# Tuning an antibody Fv against PyrR

An aspartate near the end of a helix sits at the center of this site on PyrR, the bifunctional pyr operon transcriptional regulator and uracil phosphoribosyltransferase, here from Verrucomicrobiota. The binder is an antibody Fv, and all of its heavy-chain CDR loops reach that one residue. The structures and effects on binding described here are computational predictions, and none has been measured at the bench.

Target sequence: MTTAQPPSHEEIAEAINRLVLDLAEAYSESENVVVIAIARGGVELGKRISSALGDKLGREIPCGVVDISFHRDDISSNPVPHIQTFANLPFDVEEKTVILVDDVIFSGRSVRAALNEIFDQGRPKKVSLAVLIDRGGRSLPIQADFTGMTLKLASNELIKVYLDDSSSSEDSVSITS

Starting design: VH: QVQLVQSGAELKKPGSSVKVSCKASGYTFTLHTMNWVKQAPGQGLEWIGRIFPLDSAIHYNQDFKDKATLTVDKSTNTAYMELSSLRSEDTAVYYCARGENMYADDWGQGTLVTVSS VL: DIQMTQSPSTLSASVGDRVTITCKASENIEISLSWYQQKPGKAPKLLIYGASTLQTGVPSRFSGSGSGTDFTLTISSLQPDDFATYYCGQYLVVPLTFGQGTKVEVK

In silico complex, binder last:
Amino acid sequence: MTTAQPPSHEEIAEAINRLVLDLAEAYSESENVVVIAIARGGVELGKRISSALGDKLGREIPCGVVDISFHRDDISSNPVPHIQTFANLPFDVEEKTVILVDDVIFSGRSVRAALNEIFDQGRPKKVSLAVLIDRGGRSLPIQADFTGMTLKLASNELIKVYLDDSSSSEDSVSITS
Amino acid sequence: QVQLVQSGAELKKPGSSVKVSCKASGYTFTLHTMNWVKQAPGQGLEWIGRIFPLDSAIHYNQDFKDKATLTVDKSTNTAYMELSSLRSEDTAVYYCARGENMYADDWGQGTLVTVSS
Amino acid sequence: DIQMTQSPSTLSASVGDRVTITCKASENIEISLSWYQQKPGKAPKLLIYGASTLQTGVPSRFSGSGSGTDFTLTISSLQPDDFATYYCGQYLVVPLTFGQGTKVEVK
């Protein structure tokens, strides 16, 4: 059980701003930069990051999506054994500098599944991980390279991130037990 | 919904300056460039430059680097373009336009600047 | 700077016609091309980005194709609302550059 208050929409916006500036600094001289968002929670964040990063750097940053819904690694929380990984990438990953984006990192299993799908498609030059929230509770040796904020949550607490596709003033985070 | 509302038409004399405003709403102002585009009468579109409001970073078209100055006020979500040393060839409609991963997706209604000599 | 050249400069057409406008870039811009529609006294309106992706709210009679240096905007069945000037623009790199425009007018 945590006593942490969910971040306000202003705190979410500040964290996203920081992510964009940190990524721009890290990749200002990199070529062939692309964003891949982990669906579903990471899709809106990935779109915002790719758009803002492209504008900041003065070059287009494509954004693709990897959907790992019902992945085998999720079977303990989704008892149906129907697993399918799907990628919708408007680019070849070969030789790309990939920024992998998710809204929350928890166990690390979603990130591992996304990495597997990416490397099945080709050999990127580099993959870095950016997340809005690191909530702790890792089951794998996986760490984000860029983190918007860190929340220490108990193992029985659930976190949901909502990023509105029209207005950031509607962005929210909820924490439930 | 994205809205960009520009200041009204200006009638100016040669040698003076003008400051056009573009007030943005309906999106995260800091994370999209604001672009400025010139359209002279009967002519096409010419990109002037853009500003990234989060840190005020600017890219100018070299043809306008000595003509235009771009600024923002993040507290009011407003972008500004100042044109200096006005000449008759500066007569045009000037648009602000929101950047979306480099391309302009939403445009202001335009501001006519007329330079009469 | 990347130069964008449109053809034709003016096109006369009737309602129901299939209209095709081409845009050529002086350098490879991959798919970083947008199409805009502009009516007299109005701001440009984004129709297509990424060479072929339709902007939300744009009628499906508009389509775009091409990659590299050669691009096409197609209106499958011209409607009265489609008489306007059309511009392509590249956004691969700054400075952003536009074609000179194609005016589609009543035959």
């Amino acid at each position: 059980m945590t006593t942490a208050q969910p971040p306000s929409h202003e705190e979410i916006a500040e964290a996203i701003n920081r992510l964009v500036l940190d990524l721009a600094e890290a990749y200002s001289e990199s070529e062939n930069v692309v964003v891949i968002a982990i669906a579903r929670g990471g899709v809106e964040l990935g779109k915002r990051i790719s758009s803002a990063l492209g504008d900041k750097l003065g070059r287009e940053i494509p954004c693709g999506v990897v959907d790992i819904s019902f992945h085998r690694d999720d079977i303990s929380s989704n008892p149906v054994p129907h697993i399918q990984t799907f990628a919708n990438l408007p680019f070849d990953v070969e030789e790309k500098t990939v920024i992998l984006v998710d809204d929350v990192i928890f166990s690390g299993r979603s990130v591992r599944a996304a990495l597997n799908e990416i490397f099945d498609q080709g050999r990127p030059k580099k993959v870095s991980l950016a997340v809005l929230i690191d909530r702790g509770g890792r089951s794998l040796p996986i760490q984000a390279d860029f983190t918007g904020m860190t929340l220490k949550l108990a193992s029985n607490e659930l976190i949901k991130v909502y990023l509105d596709d029209s207005s950031s003033s509607e962005d929210s985070v909820s924490i439930t037990s | 919904q994205v809205q960009l509302v520009q200041s009204g038409a200006e009638l100016k004399k040669p040698g003076s300056s003008v400051k056009v405003s573009c007030k943005a709403s309906g999106y995260t102002f800091t994370l999209h460039t604001m672009n400025w585009v010139k359209q002279a009468p009967g002519q096409g579109l010419e990109w002037i430059g853009r500003i990234f409001p989060l840190d005020s970073a600017i890219h100018y078209n070299q043809d306008f680097k000595d003509k235009a100055t771009l600024t923002v006020d993040k507290s009011t979500n407003t972008a500004y373009m100042e044109l200096s040393s006005l000449r008759s060839e500066d007569t045009a409609v000037y648009y602000c336009a929101r950047g979306e991963n480099m391309y302009a997706d939403d445009w202001g209604q335009g501001t006519l600047v007329t330079v009469s000599s | 700077d990347i130069q964008m050249t449109q053809s034709p400069s003016t096109l006369s057409a009737s309602v129901g016609d299939r209209v095709t406008i081409t845009c050529k870039a002086s350098e490879n811009i991959e798919i970083s091309l947008s199409w805009y529609q502009q009516k007299p006294g109005k701001a440009p309106k984004l129709l297509i980005y990424g060479a072929s992706t339709l902007q939300t709210g744009v009628p499906s009679r508009f389509s775009g194709s091409g990659s590299g240096t050669d691009f096409t905007l197609t209106i499958s069945s011209l409607q009265p609302d489609d008489f306007a000037t059309y511009y392509c623009g590249q956004y691969l790199v700054v400075p952003l550059t536009f074609g000179q425009g194609t005016k589609v007018e009543v035959k």

Binder residues carry H: for the heavy chain or L: for the light chain, and target residues have no prefix. Numbering is sequential along each chain.

In the starting model, the central aspartate, Asp55, hydrogen bonds with H:Thr33, H:Arg50 and the backbone of H:Asn101 and H:Met102. To one side, H:Leu31, H:Phe52 and H:Leu54 cover a helical surface that includes Asn17, Val20, Leu21 and Ala52, while the binder's own H:Asp55 forms a salt bridge with Lys56. To the other, CDR-H3 follows the loop from Gly58 to Ile61, where the light chain meets Glu60.

Each variant is compared with its parent, the best design up to that point.

## H:Leu54Val

H:Leu54Val, in CDR-H2, is predicted to destabilize the complex. Valine rests against Asn17 and Leu21 just as leucine does, but the surroundings shift. H:Leu31 leaves Val20 and Ala52 for Ile16, and the backbone of H:Thr33 loses its hydrogen bond to Asp55.

The loops may have to move to keep the shorter side chain in contact, at a cost that gains such as a bond from H:Thr30 to Asn17 do not repay. Leucine stays.

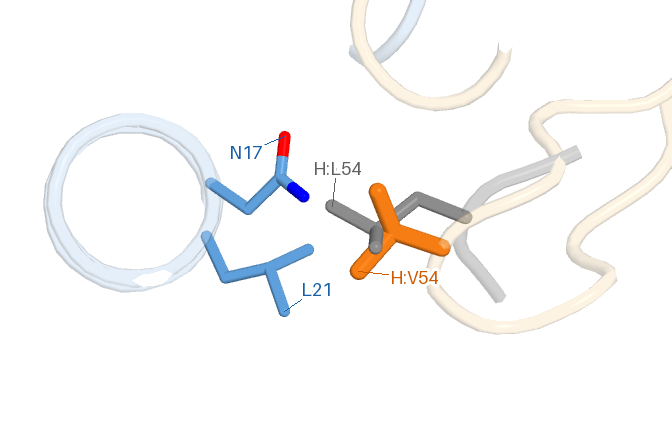
H:Leu54Val beside Asn17 and Leu21, with the old side chain in gray, the new one in orange and target residues in blue. These views use one predicted model apiece and draw its polar contacts as dashes; some don't hold up in repeat predictions, and the text doesn't count them.

## H:Asn101Gly

With H:Asn101Gly in CDR-H3, the Fv is predicted to bind worse. The asparagine lies against Ser51 and Glu60, bonds to the backbone of Ile61, and uses its own backbone to bond with Ser51 and Asp55. Glycine keeps only the backbone bond to Ser51.

Asparagine appears to bridge the target's helix and the following loop, which a flexible residue with no side chain cannot do. The parent is retained.

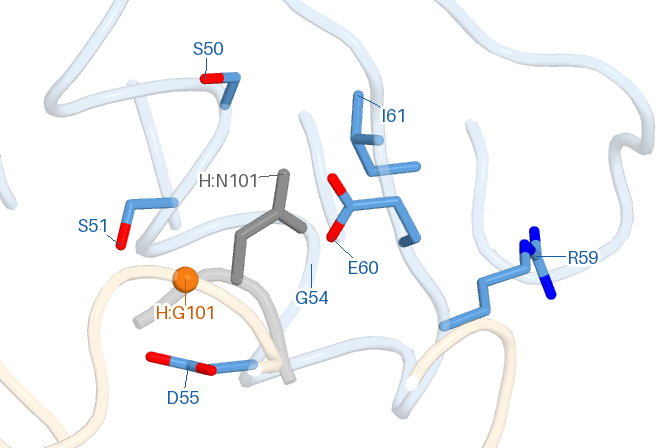
H:Asn101Gly with Ser51, Asp55, Glu60 and Ile61 among the surrounding target residues.

## H:Tyr27His

H:Tyr27His leaves predicted binding essentially unchanged. Neither ring makes a lasting contact with the target from this CDR-H1 position, which probably explains the indifference. H:Phe52 picks up Val20 without clear benefit, and the substitution is not carried forward.

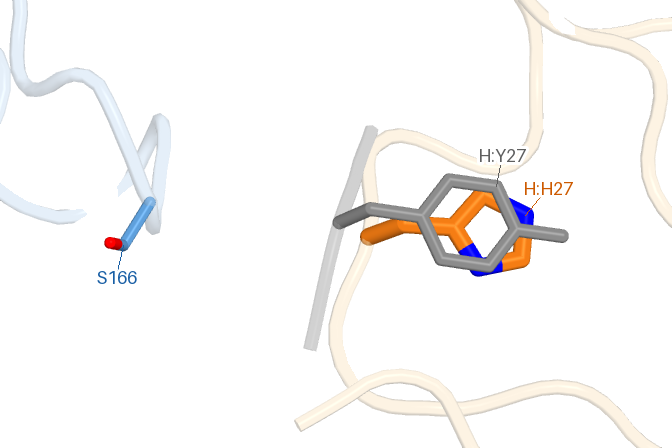
H:Tyr27His with the target's Ser166.

## H:Leu31Glu + H:Asp55Ala + L:Tyr91Arg

Together, H:Leu31Glu + H:Asp55Ala + L:Tyr91Arg are predicted to destabilize the complex severely. The Fv can no longer be placed reliably, so only the old contacts offer clues.

Glutamate puts a charge where H:Leu31 meets Asn17 and the nonpolar Val20 and Ala52. Alanine removes the salt bridge partner of Lys56, and arginine replaces a ring that rests on Glu60. Any of these could contribute, and none is kept.

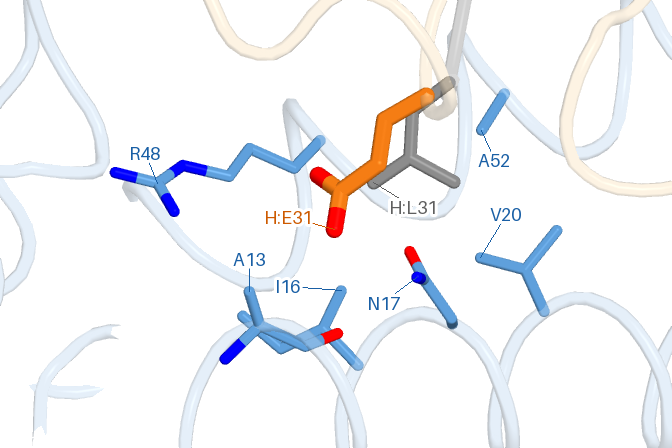
H:Leu31Glu, laid onto the parent's pose, near Ile16, Asn17, Val20, Arg48 and Ala52.

## H:Thr33Gly + H:Leu54Gly + L:Glu30Tyr

The variant H:Thr33Gly + H:Leu54Gly + L:Glu30Tyr is predicted to bind worse. Where threonine hydrogen bonds to Asp55, H:Gly33 only grazes it, and H:Gly54 gives up the packing against Asn17 and Leu21. L:Tyr30 brushes Asn32 from a position that had no stable contact.

H:Leu31 also slips off Val20 and Ala52, and H:Arg50 loses its bond to the Asp55 backbone. The heavy chain seems to sit differently, but this variant alone cannot show which substitution is responsible. The parent stands.

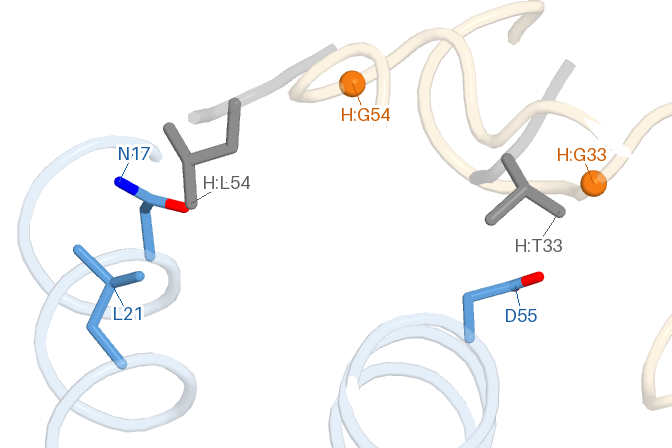
H:Thr33Gly and H:Leu54Gly with Asn17, Leu21 and Asp55.

## H:Ala57Ser

H:Ala57Ser is predicted to stabilize the complex. Alanine at this CDR-H2 position hardly reaches Lys56, whereas serine hydrogen bonds to it. H:Phe52 also gains contact with Val20.

A hydroxyl adds very little bulk, so it plausibly gives the lysine another polar partner without crowding its neighbors. This variant becomes the parent.

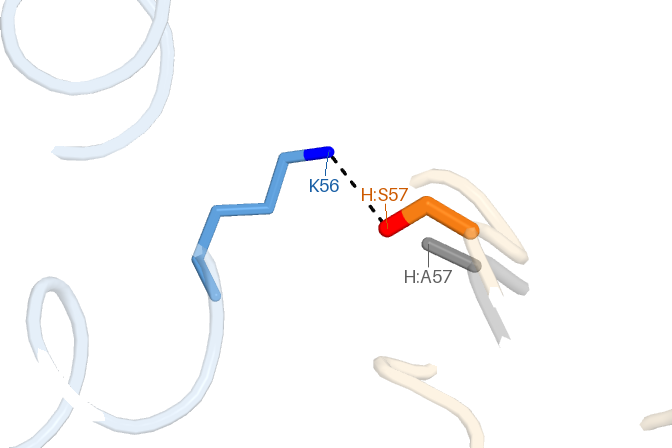
H:Ala57Ser next to the target's Lys56.

## H:Leu31Phe

Enlarging a CDR-H1 side chain with H:Leu31Phe gives an Fv that is predicted to bind worse. Leucine sits against Ala52, while phenylalanine lies against Ile16, Asn17 and Arg48. Meanwhile, H:Thr33 loses its hydrogen bonds to Asp55 and H:Phe52 loses Ala52.

The ring is probably too large for leucine's place and finds new neighbors at the expense of the central contacts. Leucine is retained.

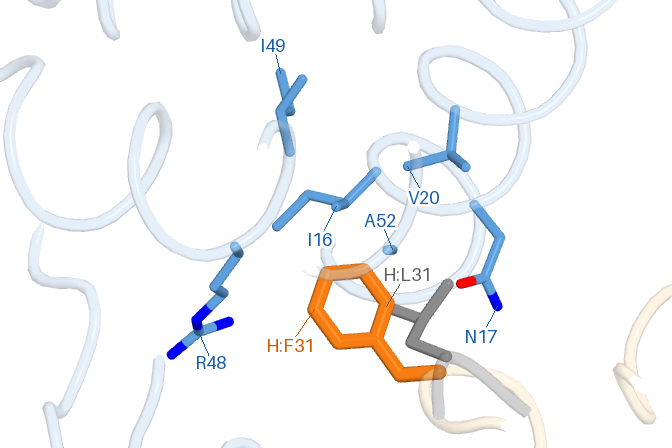
H:Leu31Phe among Ile16, Asn17, Val20, Arg48, Ile49 and Ala52.

## H:Ala104Leu

The CDR-H3 variant H:Ala104Leu is predicted to bind better. Neither residue has a persistent contact with the target, so the contacts do not explain the result. Leucine might support the loop from within the Fv, though that is conjecture. It joins H:Ser57 in the parent.

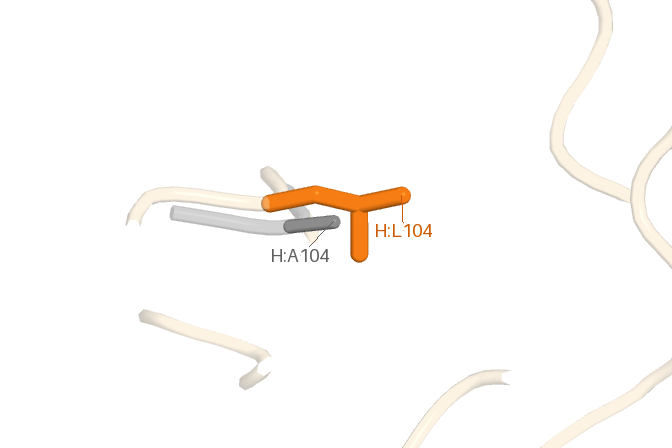
H:Ala104Leu, with no target residue close enough to be drawn.

## H:Thr33Tyr

H:Thr33Tyr is predicted to destabilize the complex greatly. Threonine fits closely against Asp55, bonding through both its side chain and its backbone, and with tyrosine no dependable binding arrangement emerges. There is likely no room for a large ring where the loops converge on the aspartate. The substitution is dropped.

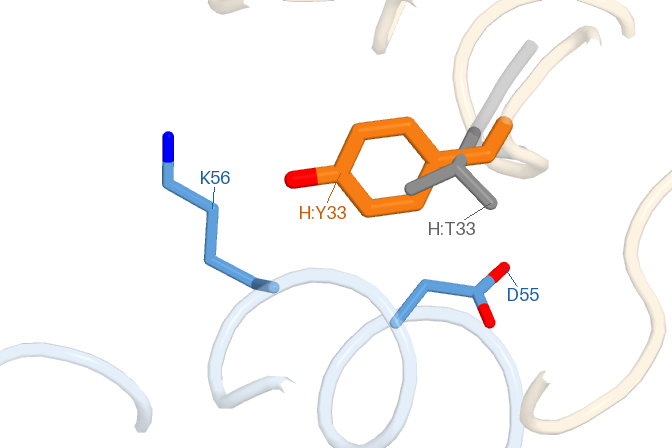
H:Thr33Tyr with the target's Asp55 and Lys56.

## H:Met102Gln + L:Ser32Ala + L:Val93Arg

Combining H:Met102Gln + L:Ser32Ala + L:Val93Arg is predicted to stabilize the complex. Glutamine keeps methionine's backbone bond to Asp55 and its packing along Gly58, Arg59 and Glu60, and adds hydrogen bonds to the backbone of Gly58 and Arg59. L:Arg93 lies against Arg59, which valine only skims. On the other hand, L:Ala32 loses serine's bond to Glu60, and L:Glu30 now sits near that like charge.

An amide suits a loop with exposed backbone groups, so glutamine is an appealing explanation, but its effect is not isolated. All three substitutions pass into the parent.

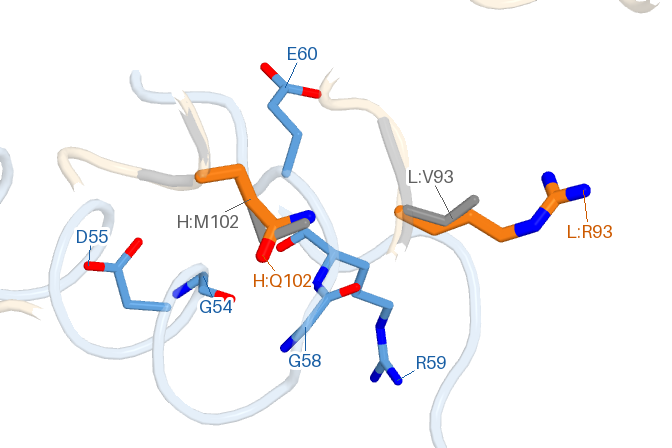
H:Met102Gln and L:Val93Arg alongside Gly54, Asp55, Gly58, Arg59 and Glu60.

## H:Leu31Ala

With H:Leu31Ala, the design is predicted to bind worse. Leucine covers Val20 and Ala52, while alanine makes only glancing contact with Asn17 and Ala52. The backbone bond from H:Thr33 to Asp55 disappears too, and a new salt bridge between H:Arg50 and Asp55 does not rescue the variant.

Since both alanine and phenylalanine fall short, this position seems to suit a medium-sized nonpolar side chain. The parent keeps leucine.

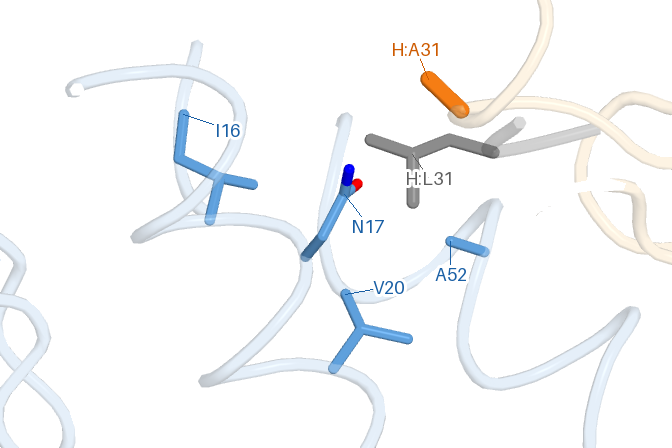
H:Leu31Ala facing Ile16, Asn17, Val20 and Ala52.

## H:Phe52Ile

The CDR-H2 variant H:Phe52Ile is predicted to bind far worse. Phenylalanine spans Val20, Asp55 and Lys56, but isoleucine fails to reach Val20. H:Leu31 also leaves Val20 and Ala52 and meets Arg48.

The broad, flat ring appears to tie the neighboring helices into one binding surface, which a smaller branched side chain cannot do despite being hydrophobic. Phenylalanine stays.

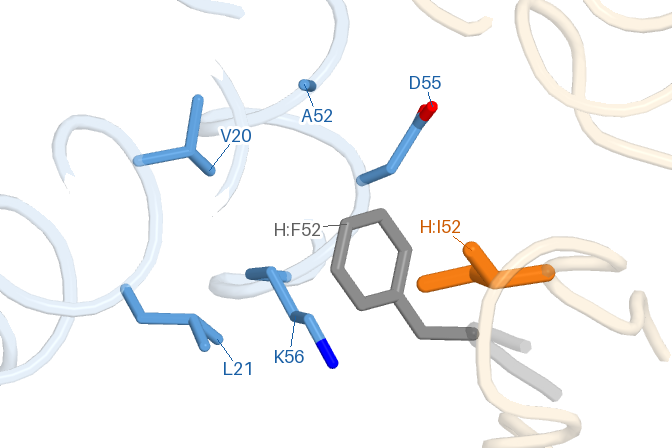
H:Phe52Ile with Val20, Leu21, Ala52, Asp55 and Lys56.

## H:Thr33Gly

On its own, H:Thr33Gly is predicted to stabilize the complex. Glycine gives up threonine's side-chain bond and packing with Asp55 but keeps the backbone bond. Elsewhere, H:His59 bonds to the Lys56 backbone and settles against Gly58, and H:Asn101 gains a backbone-to-backbone bond with Ser51.

Less bulk may let the surrounding loops seat more closely, which fits the result with tyrosine. The earlier setback involving this glycine may therefore reflect its companion substitutions or its different parent. H:Gly33 is carried forward.

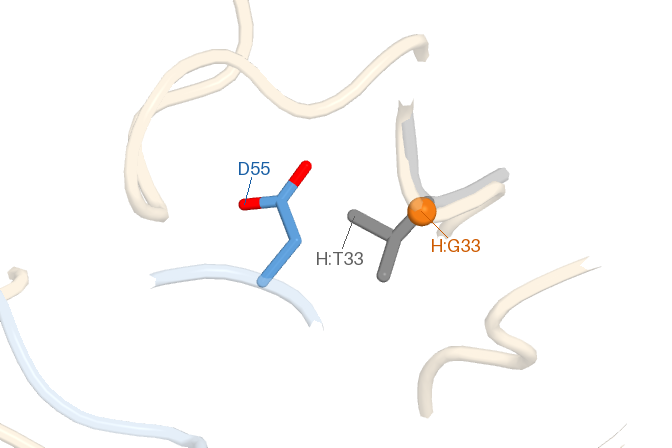
H:Thr33Gly beside the target's Asp55.

## H:Gly99Tyr + L:Tyr91Met + L:Leu92Phe

H:Gly99Tyr + L:Tyr91Met + L:Leu92Phe is predicted to destabilize the complex sharply. H:Tyr99 presses against Asp55, which glycine scarcely contacts. L:Met91 largely loses tyrosine's contact with Glu60, while L:Phe92 preserves the backbone bond to that residue.

H:Asn101 loses its backbone bond to Asp55 and its backbone-to-backbone bond with Ser51. Crowding at the aspartate and poorer packing at Glu60 are both plausible causes, and they cannot be separated here. The parent is unchanged.

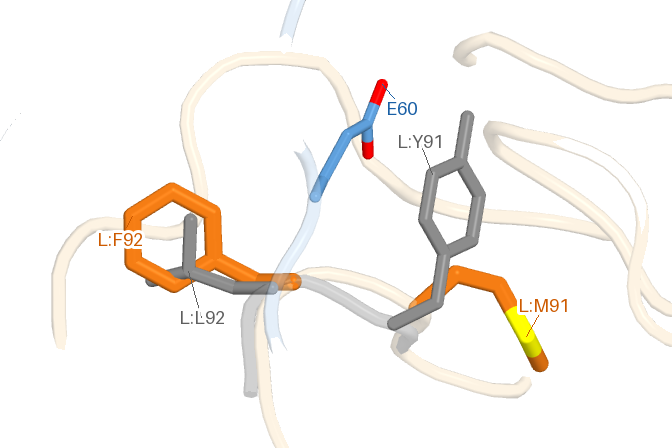
L:Tyr91Met and L:Leu92Phe near the target's Glu60.

## H:Arg50Val + H:Gly99Pro + L:Arg93Lys

An Fv carrying H:Arg50Val + H:Gly99Pro + L:Arg93Lys is predicted to bind worse. H:Arg50 lies against Asp55 and bonds to its backbone, whereas valine makes no lasting contact. H:Pro99 now rests on Asp55, and L:Lys93 rests on Arg59, which arginine only brushes in this parent.

H:Asn101 loses the same backbone bonds as in the previous variant. That hints that a side chain at H:99 displaces CDR-H3, although losing H:Arg50 could matter as much. These substitutions are not kept.

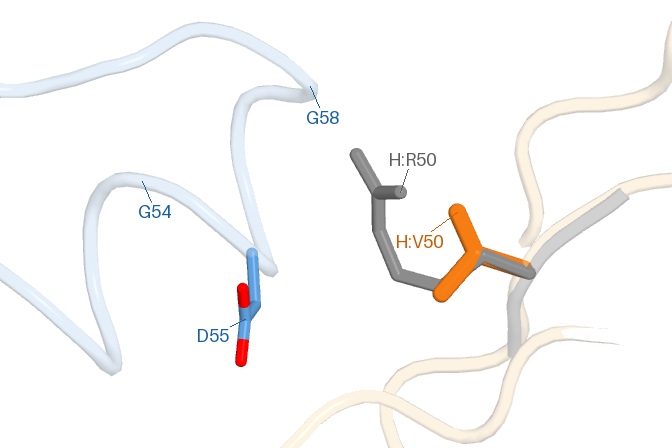
H:Arg50Val with Gly54, Asp55 and Gly58.

## The final design

The best design overall is H:Thr33Gly + H:Ala57Ser + H:Met102Gln + H:Ala104Leu + L:Ser32Ala + L:Val93Arg. It is predicted to bind far better than the starting Fv, and its interface is modelled with confidence.

Final sequence: VH: QVQLVQSGAELKKPGSSVKVSCKASGYTFTLHGMNWVKQAPGQGLEWIGRIFPLDSSIHYNQDFKDKATLTVDKSTNTAYMELSSLRSEDTAVYYCARGENQYLDDWGQGTLVTVSS VL: DIQMTQSPSTLSASVGDRVTITCKASENIEIALSWYQQKPGKAPKLLIYGASTLQTGVPSRFSGSGSGTDFTLTISSLQPDDFATYYCGQYLRVPLTFGQGTKVEVK

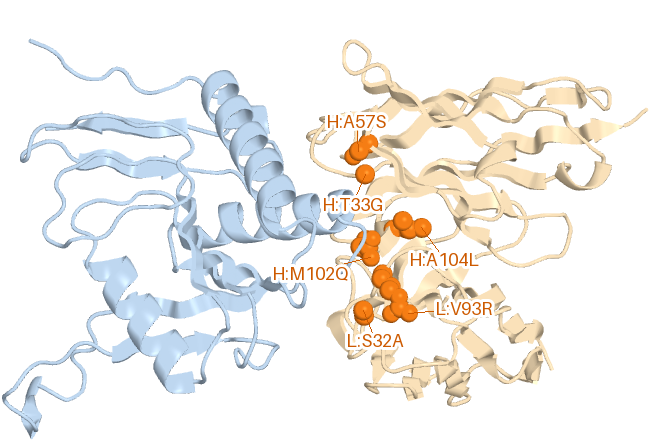
The whole final complex, with the target in pale blue, the binder in pale orange and side chains that differ from the start as orange spheres.

## What PyrR wants from a binder

At Asp55, the predictions favor a close approach by the binder's backbone. H:Gly33, H:Asn101 and H:Gln102 all bond to it through their main chain, while the long H:Arg50 reaches the aspartate's own backbone.

Across Asn17, Val20, Leu21 and Ala52, they favor closely fitted nonpolar side chains: an aromatic ring at H:52 and leucines at H:31 and H:54. Neighboring Lys56 takes polar partners, the acidic H:Asp55 and a small hydroxyl at H:57.

Along the loop from Gly58 to Ile61, the favored design bonds to exposed backbone with amides at H:101 and H:102 and sets L:Tyr91 against Glu60, although the glutamine is only tested in combination. Leucine is also preferred at H:104, without touching the target.

The predictions argue against bulk at H:33 and probably H:99, resizing H:Leu31, shortening H:Leu54, and removing the ring of H:Phe52 or the side chain of H:Asn101. They also suggest judging each substitution by its effect on the neighbors, since a new contact seems to be worth little when the backbone bonds to Asp55 are lost along the way.